# Designing a minibinder against Tubby C 2

A glycine, with no side chain of its own, lies among the bulkier residues of this site on Tubby C 2, a protein from Eubacteriales. The site spans several strands and neighboring loops.

Target sequence, possibly one domain of the protein: MKYFIKRDVCADFGAFEIYDETGIEKYLAEFSKSKRSRKIIIHSADEIFVKIRCLSVSNIIACNINAGGKKMRILMGVNRNELVCICSGVNWKICGNIAQKSFSVQDVDNTVIAVQKRVFSSTESYELDVFSPSNELLSISVAVCINMLNTVDNPVRQAV

Starting binder, with 63 residues and three helices: NDEDEAILKFIKEIQNGDYSDEKLEKFLKEKLKVDDDELDFLMDVFKDIAKFVKIMEEEKKKQ

Here is the predicted structure of the unmutated complex.
């Protein structure tokens, strides 16, 4: 399934609108902030599908993802001019140019779970391709966590 | 800044095995001034952060 992820620049703390391939908004990822941490809720109307909690420590961001009982953690940081991401809780790898928001999500057998591309000439819109319905929410959650780095109050810098 | 330096110093202590939950809790409350809600989150994740710092340091050496 293909999704279009667009940053809502008018939201007080940030949001991502997530459209299906027919152009209908399927999910909204809304941000809130408390001191050092940020919470993200991915929902459709009144139903919450994912809760994410992110915290910045030095130049590192840790995100705990809970999608309907499936749990995952992402750790992100800058190494040279490259954004490095690792996953725990699931045996996923994030590969590619993460700083440019063009990456793949793969399992341990190198099976592709999801692929994200930045929409040409835009830093605010992304196309996410998820290859299995069972990985929809976690894949969207990974994408939201990576895509938020341009709006997160933390010391992690984007590579050029 | 002084906060980042304190964090990095404490991460080195974890990497060297000089760690206890009591030391981490004291550090988080006193140096980072986290509230009770954030404390539980950080106590859960901090060891993974220390491992990640080591991975990033090794990637730097590889060029």
């Amino acid at each position: 399934m293909k999704y279009f992820i667009k940053r809502d620049v008018c939201a007080d703390f940030g949001a991502f609108e997530i459209y299906d391939e027919t152009g209908i908004e399927k999910y909204l990822a809304e941000f809130s902030k408390s001191k050092r941490s940020r919470k993200i809720i991915i929902h459709s109307a009144d139903e919450i599908f994912v809760k994410i909690r992110c915290l910045s420590v030095s130049n590192i961001i840790a995100c705990n993802i809970n999608a309907g009982g499936k749990k995952m953690r992402i750790l992100m940081g800058v190494n040279r001019n490259e954004l490095v991401c690792i996953c725990s809780g699931v045996n996923w790898k994030i590969c590619g140019n993460i700083a440019q928001k063009s990456f793949s999500v793969q399992d341990v057998d190198n099976t592709v779970i999801a692929v994200q591309k930045r929409v040409f000439s835009s830093t605010e819109s992304y196309e996410l391709d998820v290859f299995s319905p069972s990985n929809e929410l976690l894949s969207i959650s990974v994408a939201v966590c990576i895509n938020m780095l341009n709006t997160v109050d933390n010391p992690v810098r984007q590579a050029v | 800044n002084d906060e980042d330096e304190a964090i990095l110093k404490f991460i080195k202590e974890i990497q060297n095995g000089d760690y206890s939950d009591e030391k981490l809790e004291k550090f988080l409350k006193e140096k980072l001034k986290v509230d009770d809600d954030e404390l539980d989150f950080l106590m859960d994740v901090f060891k993974d952060i220390a491992k990640f710092v080591k991975i990033m340091e090794e990637e730097k050496k590889k060029q």

All structures and binding effects here are computed, so experiments might show something different. Each mutant is made from, and compared with, the working design: the best so far. Mutations carry forward only where stated.

## 1. I7M and L8M

In binder helix 1, I7 rests against target V57, while L8 has no steady target contact. What happens when both become methionine?

Prediction: The pair is predicted to boost binding, and both mutations enter the working design. M7 still meets target V57, and M8 reaches V57 and S58. Flexible hydrophobic chains may cover this patch better, though neither mutation is tested alone.

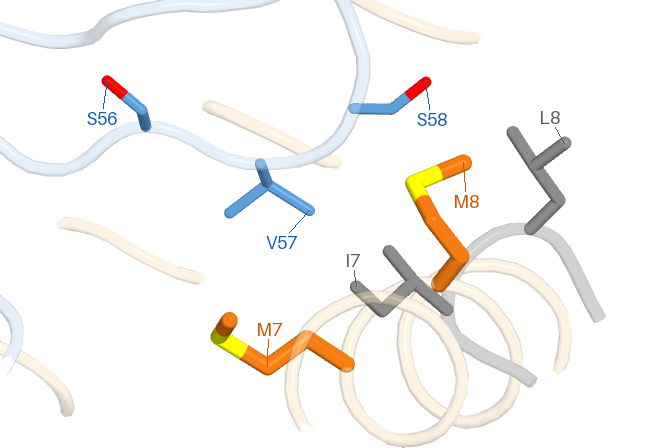
I7M and L8M beside target S56, V57 and S58, with old side chains gray, new ones orange and target residues blue. The close-ups each come from a single predicted structure, whose polar contacts are dashed; the text goes by what most predictions agree on, which may be fewer bonds.

## 2. D37S and D48K

Binder D37 and D48, in helix 3, form salt bridges with target R53 and R73, respectively. How do serine and lysine compare?

Prediction: Predicted affinity is lower. S37 makes only a backbone hydrogen bond to target R53, and K48 puts positive charge beside R73. Lost charge pairing and added repulsion may both contribute.

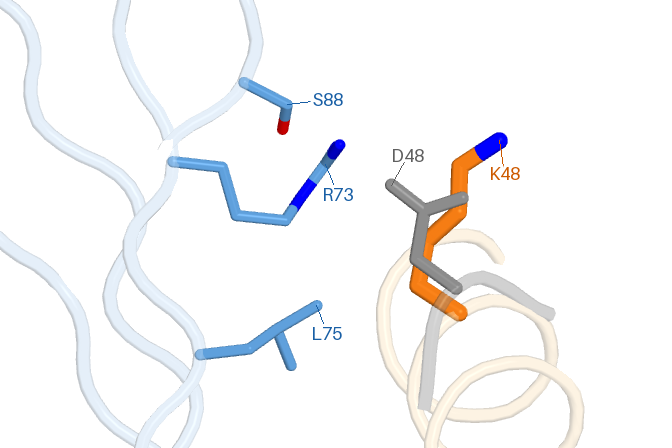
D48K with target R73, L75 and S88.

## 3. I49W

Binder I49, in helix 3, lies against target I60 and A62. What does tryptophan do here?

Prediction: The calculation strongly disfavors it. W49 touches target I60, L75, M76, G77 and V84, but the binder shifts and its M8 leaves target V57 and S58. The ring probably needs more room than the original arrangement allows.

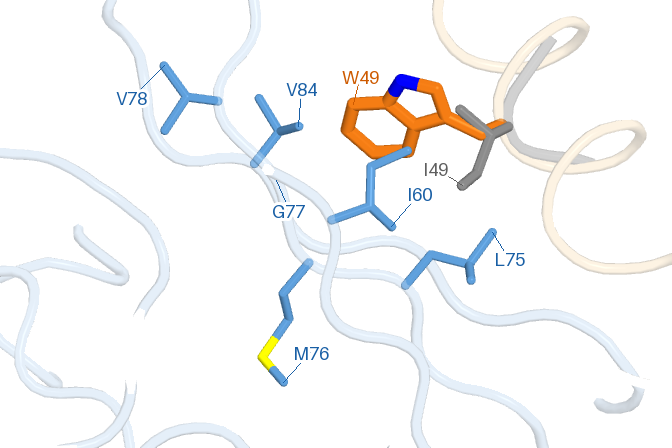
I49W with target I60, L75, G77 and V84, the old binder overlaid on the new pose.

## 4. F52I

From helix 3, binder F52 covers the target glycine, G77, along with I60, L75, M76, V84 and I86. What follows a change to isoleucine?

Prediction: Predicted affinity is far lower, and no reliable bound arrangement emerges. A short, branched chain presumably cannot fill the space over the glycine as a flat ring does.

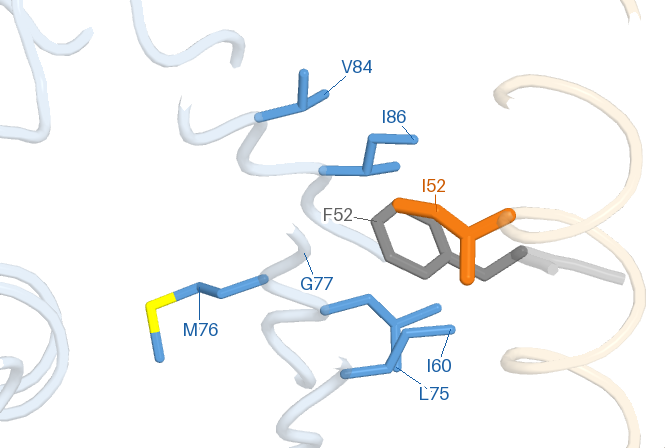
F52I with target I60, L75, G77 and V84.

## 5. F52M

What if binder F52, on that same patch around target G77, becomes methionine?

Prediction: This mutation is predicted to diminish binding. M52 retains target I60, L75, M76 and I86 but misses G77 and V84, suggesting that a flexible chain only partly replaces the ring.

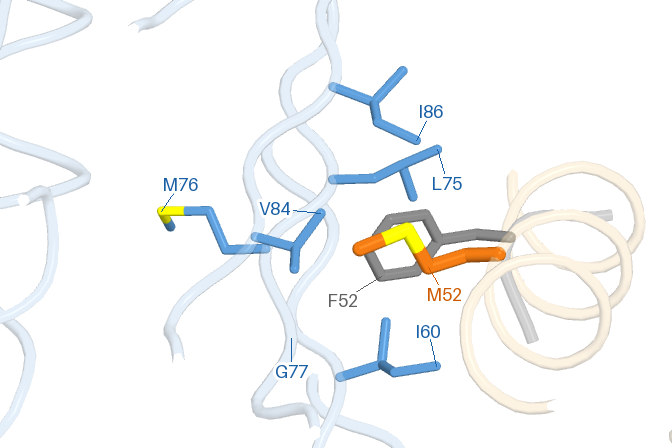
F52M with target I60, G77, V84 and I86.

## 6. D35E and M56P

Binder loop residue D35 has no steady target contact, while M56 in helix 3 touches target G77 and N79. How do glutamate and proline fare?

Prediction: Together they are predicted to be severely damaging. The binder cannot be placed with confidence. Proline, which interrupts helical hydrogen bonding, is a plausible cause, but its effect is not isolated.

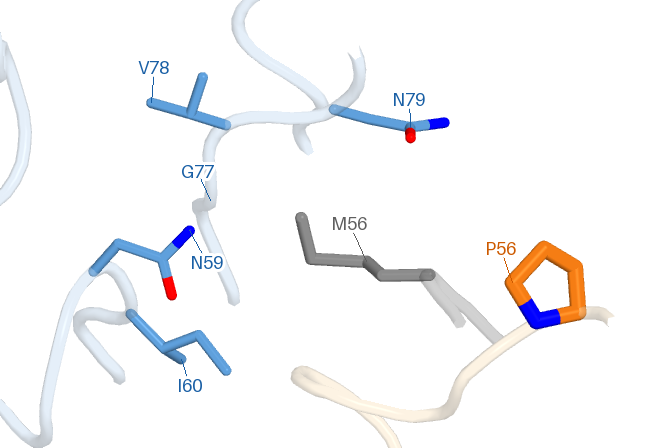
M56P overlaid on the earlier pose, near target G77, V78 and N79.

## 7. E3K and I49E

Binder E3, in helix 1, forms a salt bridge with target R36, and binder I49 touches target I60 and A62. What if they become lysine and glutamate?

Prediction: This mutant is strongly disfavored by the calculation. Its placement is uncertain. Lysine may repel target R36, and burying glutamate among hydrophobic residues is probably costly.

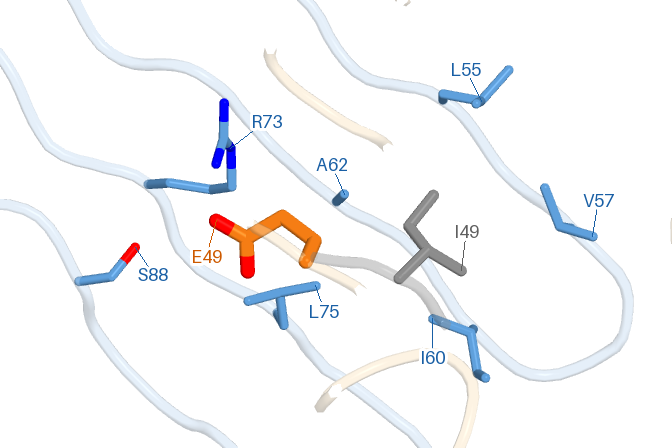
I49E overlaid on the earlier pose, near target V57, I60, A62 and L75.

## 8. D4W and E38D

Binder D4, in helix 1, hydrogen-bonds to the backbone of target S58. Binder E38, in helix 3, touches target K35 and pairs with R36. What do tryptophan and aspartate change?

Prediction: Predicted affinity is about the same. W4 lies against target S58, N59 and I60, while D38 bonds with target S37 and R53 and touches L55. Losses at binder M8 and D37 may offset these gains.

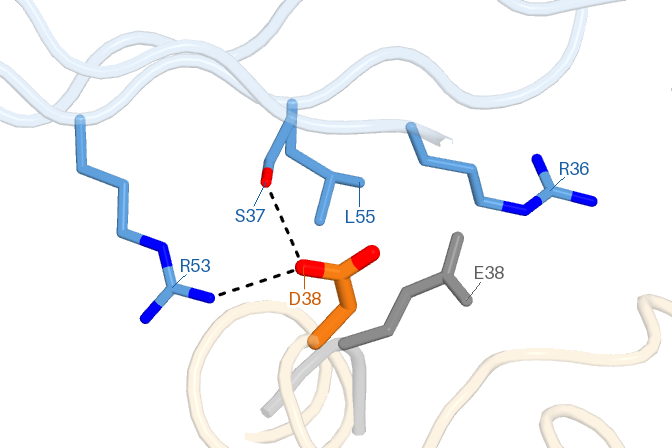
E38D with target R36, S37, R53 and L55, the old binder overlaid on the new pose.

## 9. K60S

Binder K60, late in helix 3, only grazes target N79. What is the effect of serine?

Prediction: It is predicted to be tolerated, without clear gain. S60 hydrogen-bonds to target N79 and makes a backbone hydrogen bond to R80. Such peripheral bonds may merely replace bonds to water.

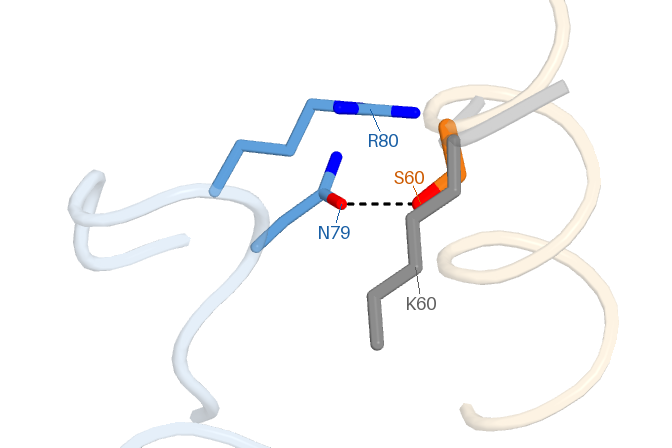
K60S with target N79 and R80.

## 10. D4E

Binder D4 hydrogen-bonds to the backbone of target S58. What happens with a longer acid?

Prediction: Computed binding hardly changes. E4 keeps the bond and also leans on target S58, apparently doing much the same job.

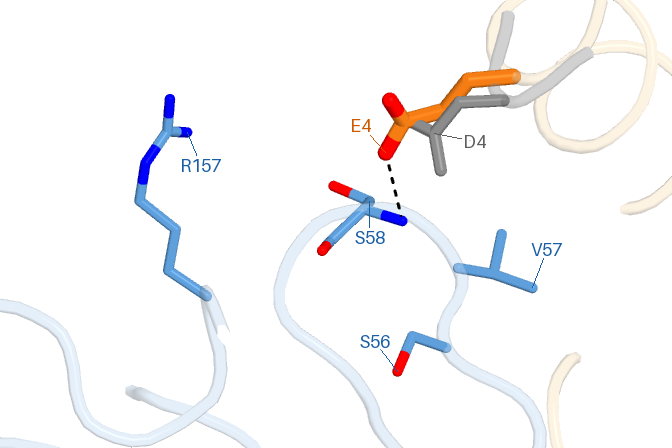
D4E with target S56, V57 and S58.

## 11. I49L

Binder I49 contacts target I60 and A62. How does its isomer leucine compare?

Prediction: The calculation rates them about equally. L49 keeps target A62, and binder M56 gains target V84. Similar size and hydrophobicity probably make the swap acceptable.

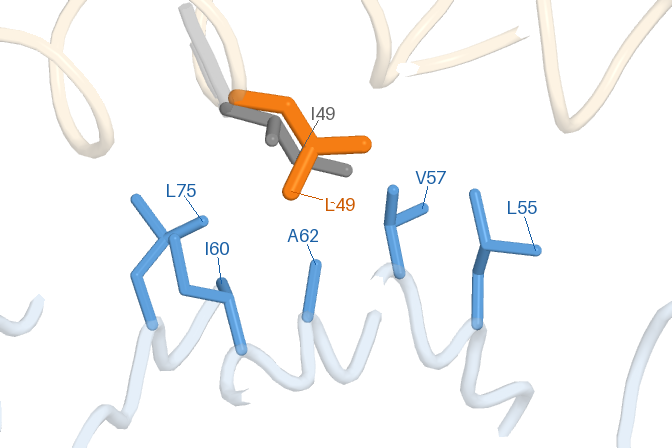
I49L with target V57, I60, A62 and L75.

## 12. E3W and I49L

Binder E3 pairs with target R36, and binder I49 meets target I60 and A62. What comes of combining tryptophan at 3 with leucine at 49?

Prediction: The combination is predicted to be advantageous, and both mutations join the working design. W3 lies against target R36, L55 and V57 and hydrogen-bonds to the S56 backbone, while L49 makes only glancing contacts. Since I49L alone is neutral, the gain likely comes from tryptophan, which offers both a broad ring and a hydrogen-bond donor.

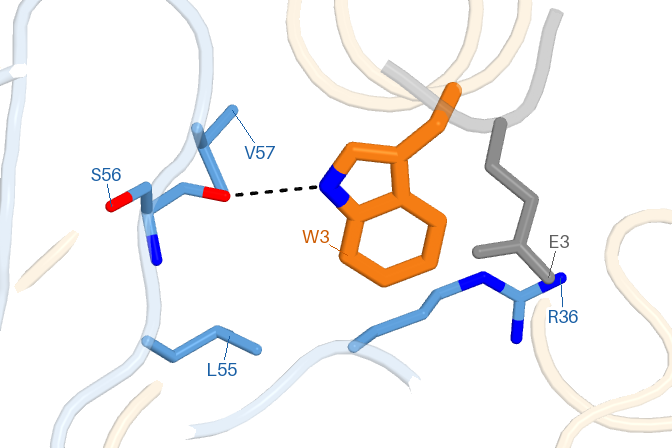
E3W with target R36, L55, S56 and V57.

## 13. K60N

Binder K60 sits just within reach of target N79. What does asparagine do there?

Prediction: Predicted affinity stays about level. N60 only brushes target N79 and R80, consistent with a position that contributes little.

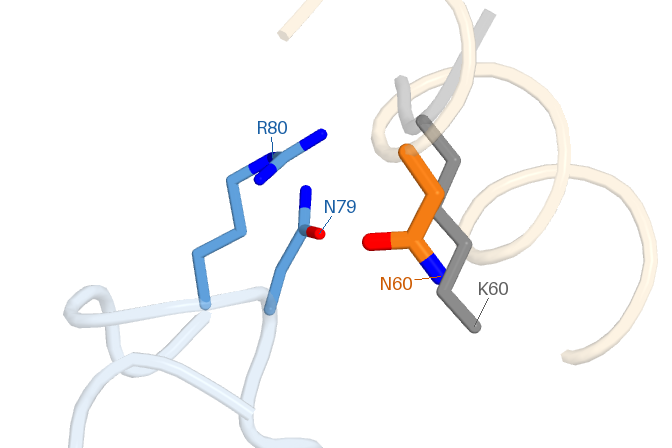
K60N with target N79 and R80.

## 14. D48N and F52L

Binder D48 pairs with target R73 and hydrogen-bonds to S88, while binder F52 covers the target G77 patch. How do asparagine and leucine fare?

Prediction: They are predicted to diminish binding greatly. N48 touches target L75 but loses those polar interactions, and L52 misses target M76, G77 and V84. Either the lost charge or the lost ring could be responsible, or both.

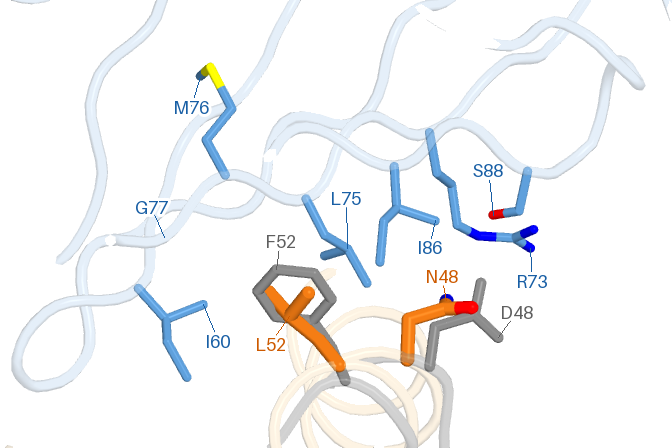
D48N and F52L with target R73, L75, G77 and S88.

## 15. Q63M

The binder's terminal Q63 touches and hydrogen-bonds to target R80. What if it becomes methionine?

Prediction: Modelled binding is essentially unchanged. M63 keeps the contact without the hydrogen bond, suggesting that this bond is worth little.

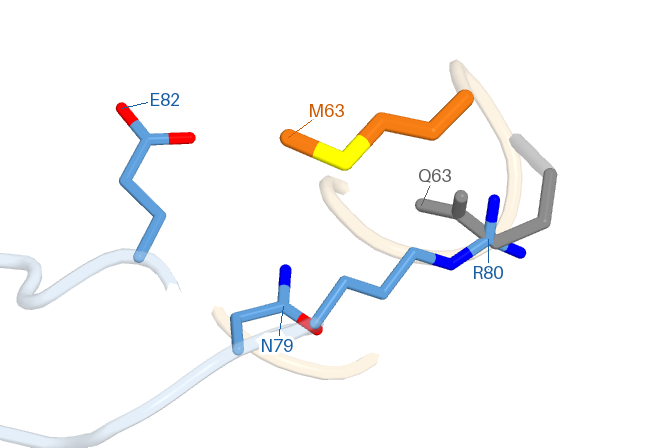
Q63M with target N79, R80 and E82.

## 16. W3G and F52Y

Binder W3 engages target R36, L55, S56 and V57, and binder F52 spans the target G77 patch. What follows from glycine and tyrosine?

Prediction: Predicted affinity is much lower. G3 has no steady target contact. Y52 hydrogen-bonds to the backbone of target G77 but no longer meets V84. Removing tryptophan and adding a hydroxyl to a hydrophobic patch may each carry a cost.

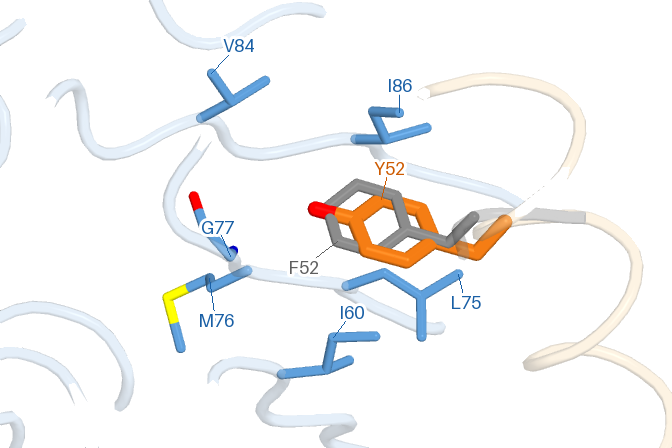
F52Y with target I60, L75, G77 and V84.

## 17. I55F and M56Q

In binder helix 3, I55 touches target I86, and M56 rests on target G77, V78, N79 and V84. How do phenylalanine and glutamine compare?

Prediction: The pair is predicted to be tolerated, with little net change. F55 meets target N79, while Q56 touches target I60 and hydrogen-bonds to N59 and the V78 backbone. The new interactions may balance the lost packing.

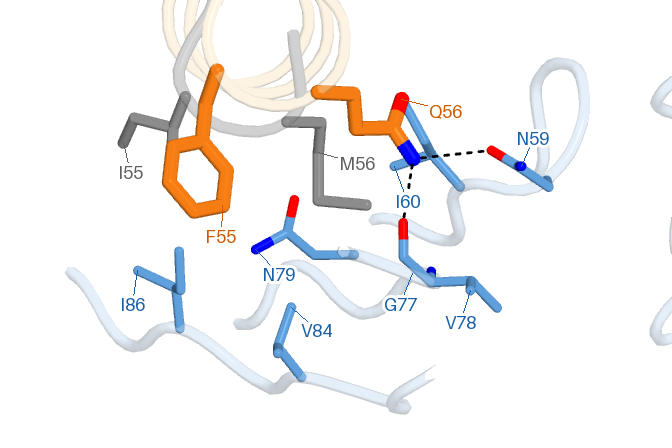
I55F and M56Q with target N59, I60, V78, N79 and I86.

## 18. E59I

Binder E59, in helix 3, makes only slight contact with target N79. What does isoleucine change?

Prediction: The mutation is favored by the calculation and enters the working design. I59 settles against target V84, probably extending the helix's hydrophobic face. Binder Q63 also gains a hydrogen bond to target N79.

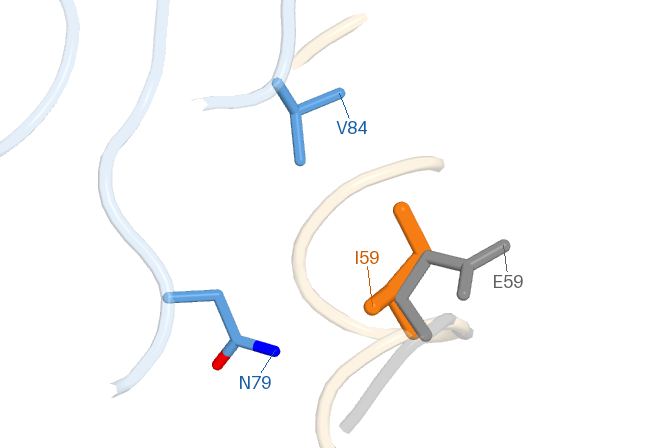
E59I with target N79 and V84.

## What this target wants from a binder

The best design carries E3W, I7M, L8M, I49L and E59I. Its predicted affinity is far higher than the starting binder's, and its interface is modelled with confidence.

Final sequence: NDWDEAMMKFIKEIQNGDYSDEKLEKFLKEKLKVDDDELDFLMDVFKDLAKFVKIMEEIKKKQ

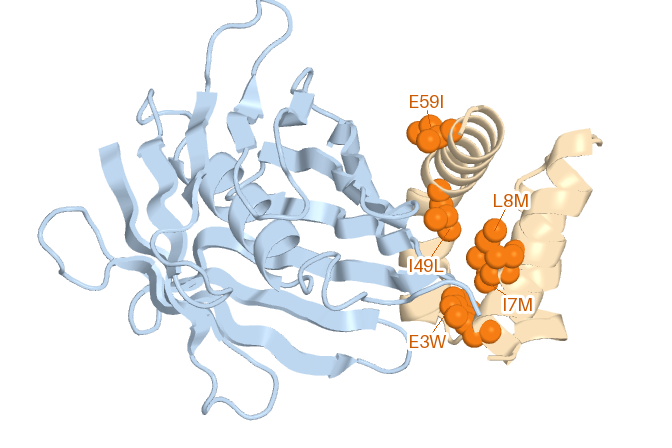
The final complex, with the target pale blue, the binder pale orange and side chains that differ from the start as orange spheres.

The predictions favor a hydrophobic helix face laid across the target's strands. Binder position 52 prefers phenylalanine over the target's G77, and isoleucine at 59 extends the face to target V84. Binder position 49 suits a medium-sized hydrophobic residue, either isoleucine or leucine. In helix 1, tryptophan at 3 and the methionine pair at 7 and 8 are favored around target V57.

Acids flank this face: binder D37 pairs with target R53, E38 with R36, and D44 and D48 with R73. Binder D44 is never varied, nor are F41 and L42, which cover target L55, so their importance is inferred from contacts alone. Binder positions 4, 60 and 63 accept the substitutions tried.

The predictions argue against tryptophan at binder position 49 and against replacing F52. On the less direct evidence of paired mutations, they also discourage charge at 49, loss of the acid at 48 and proline within helix 3.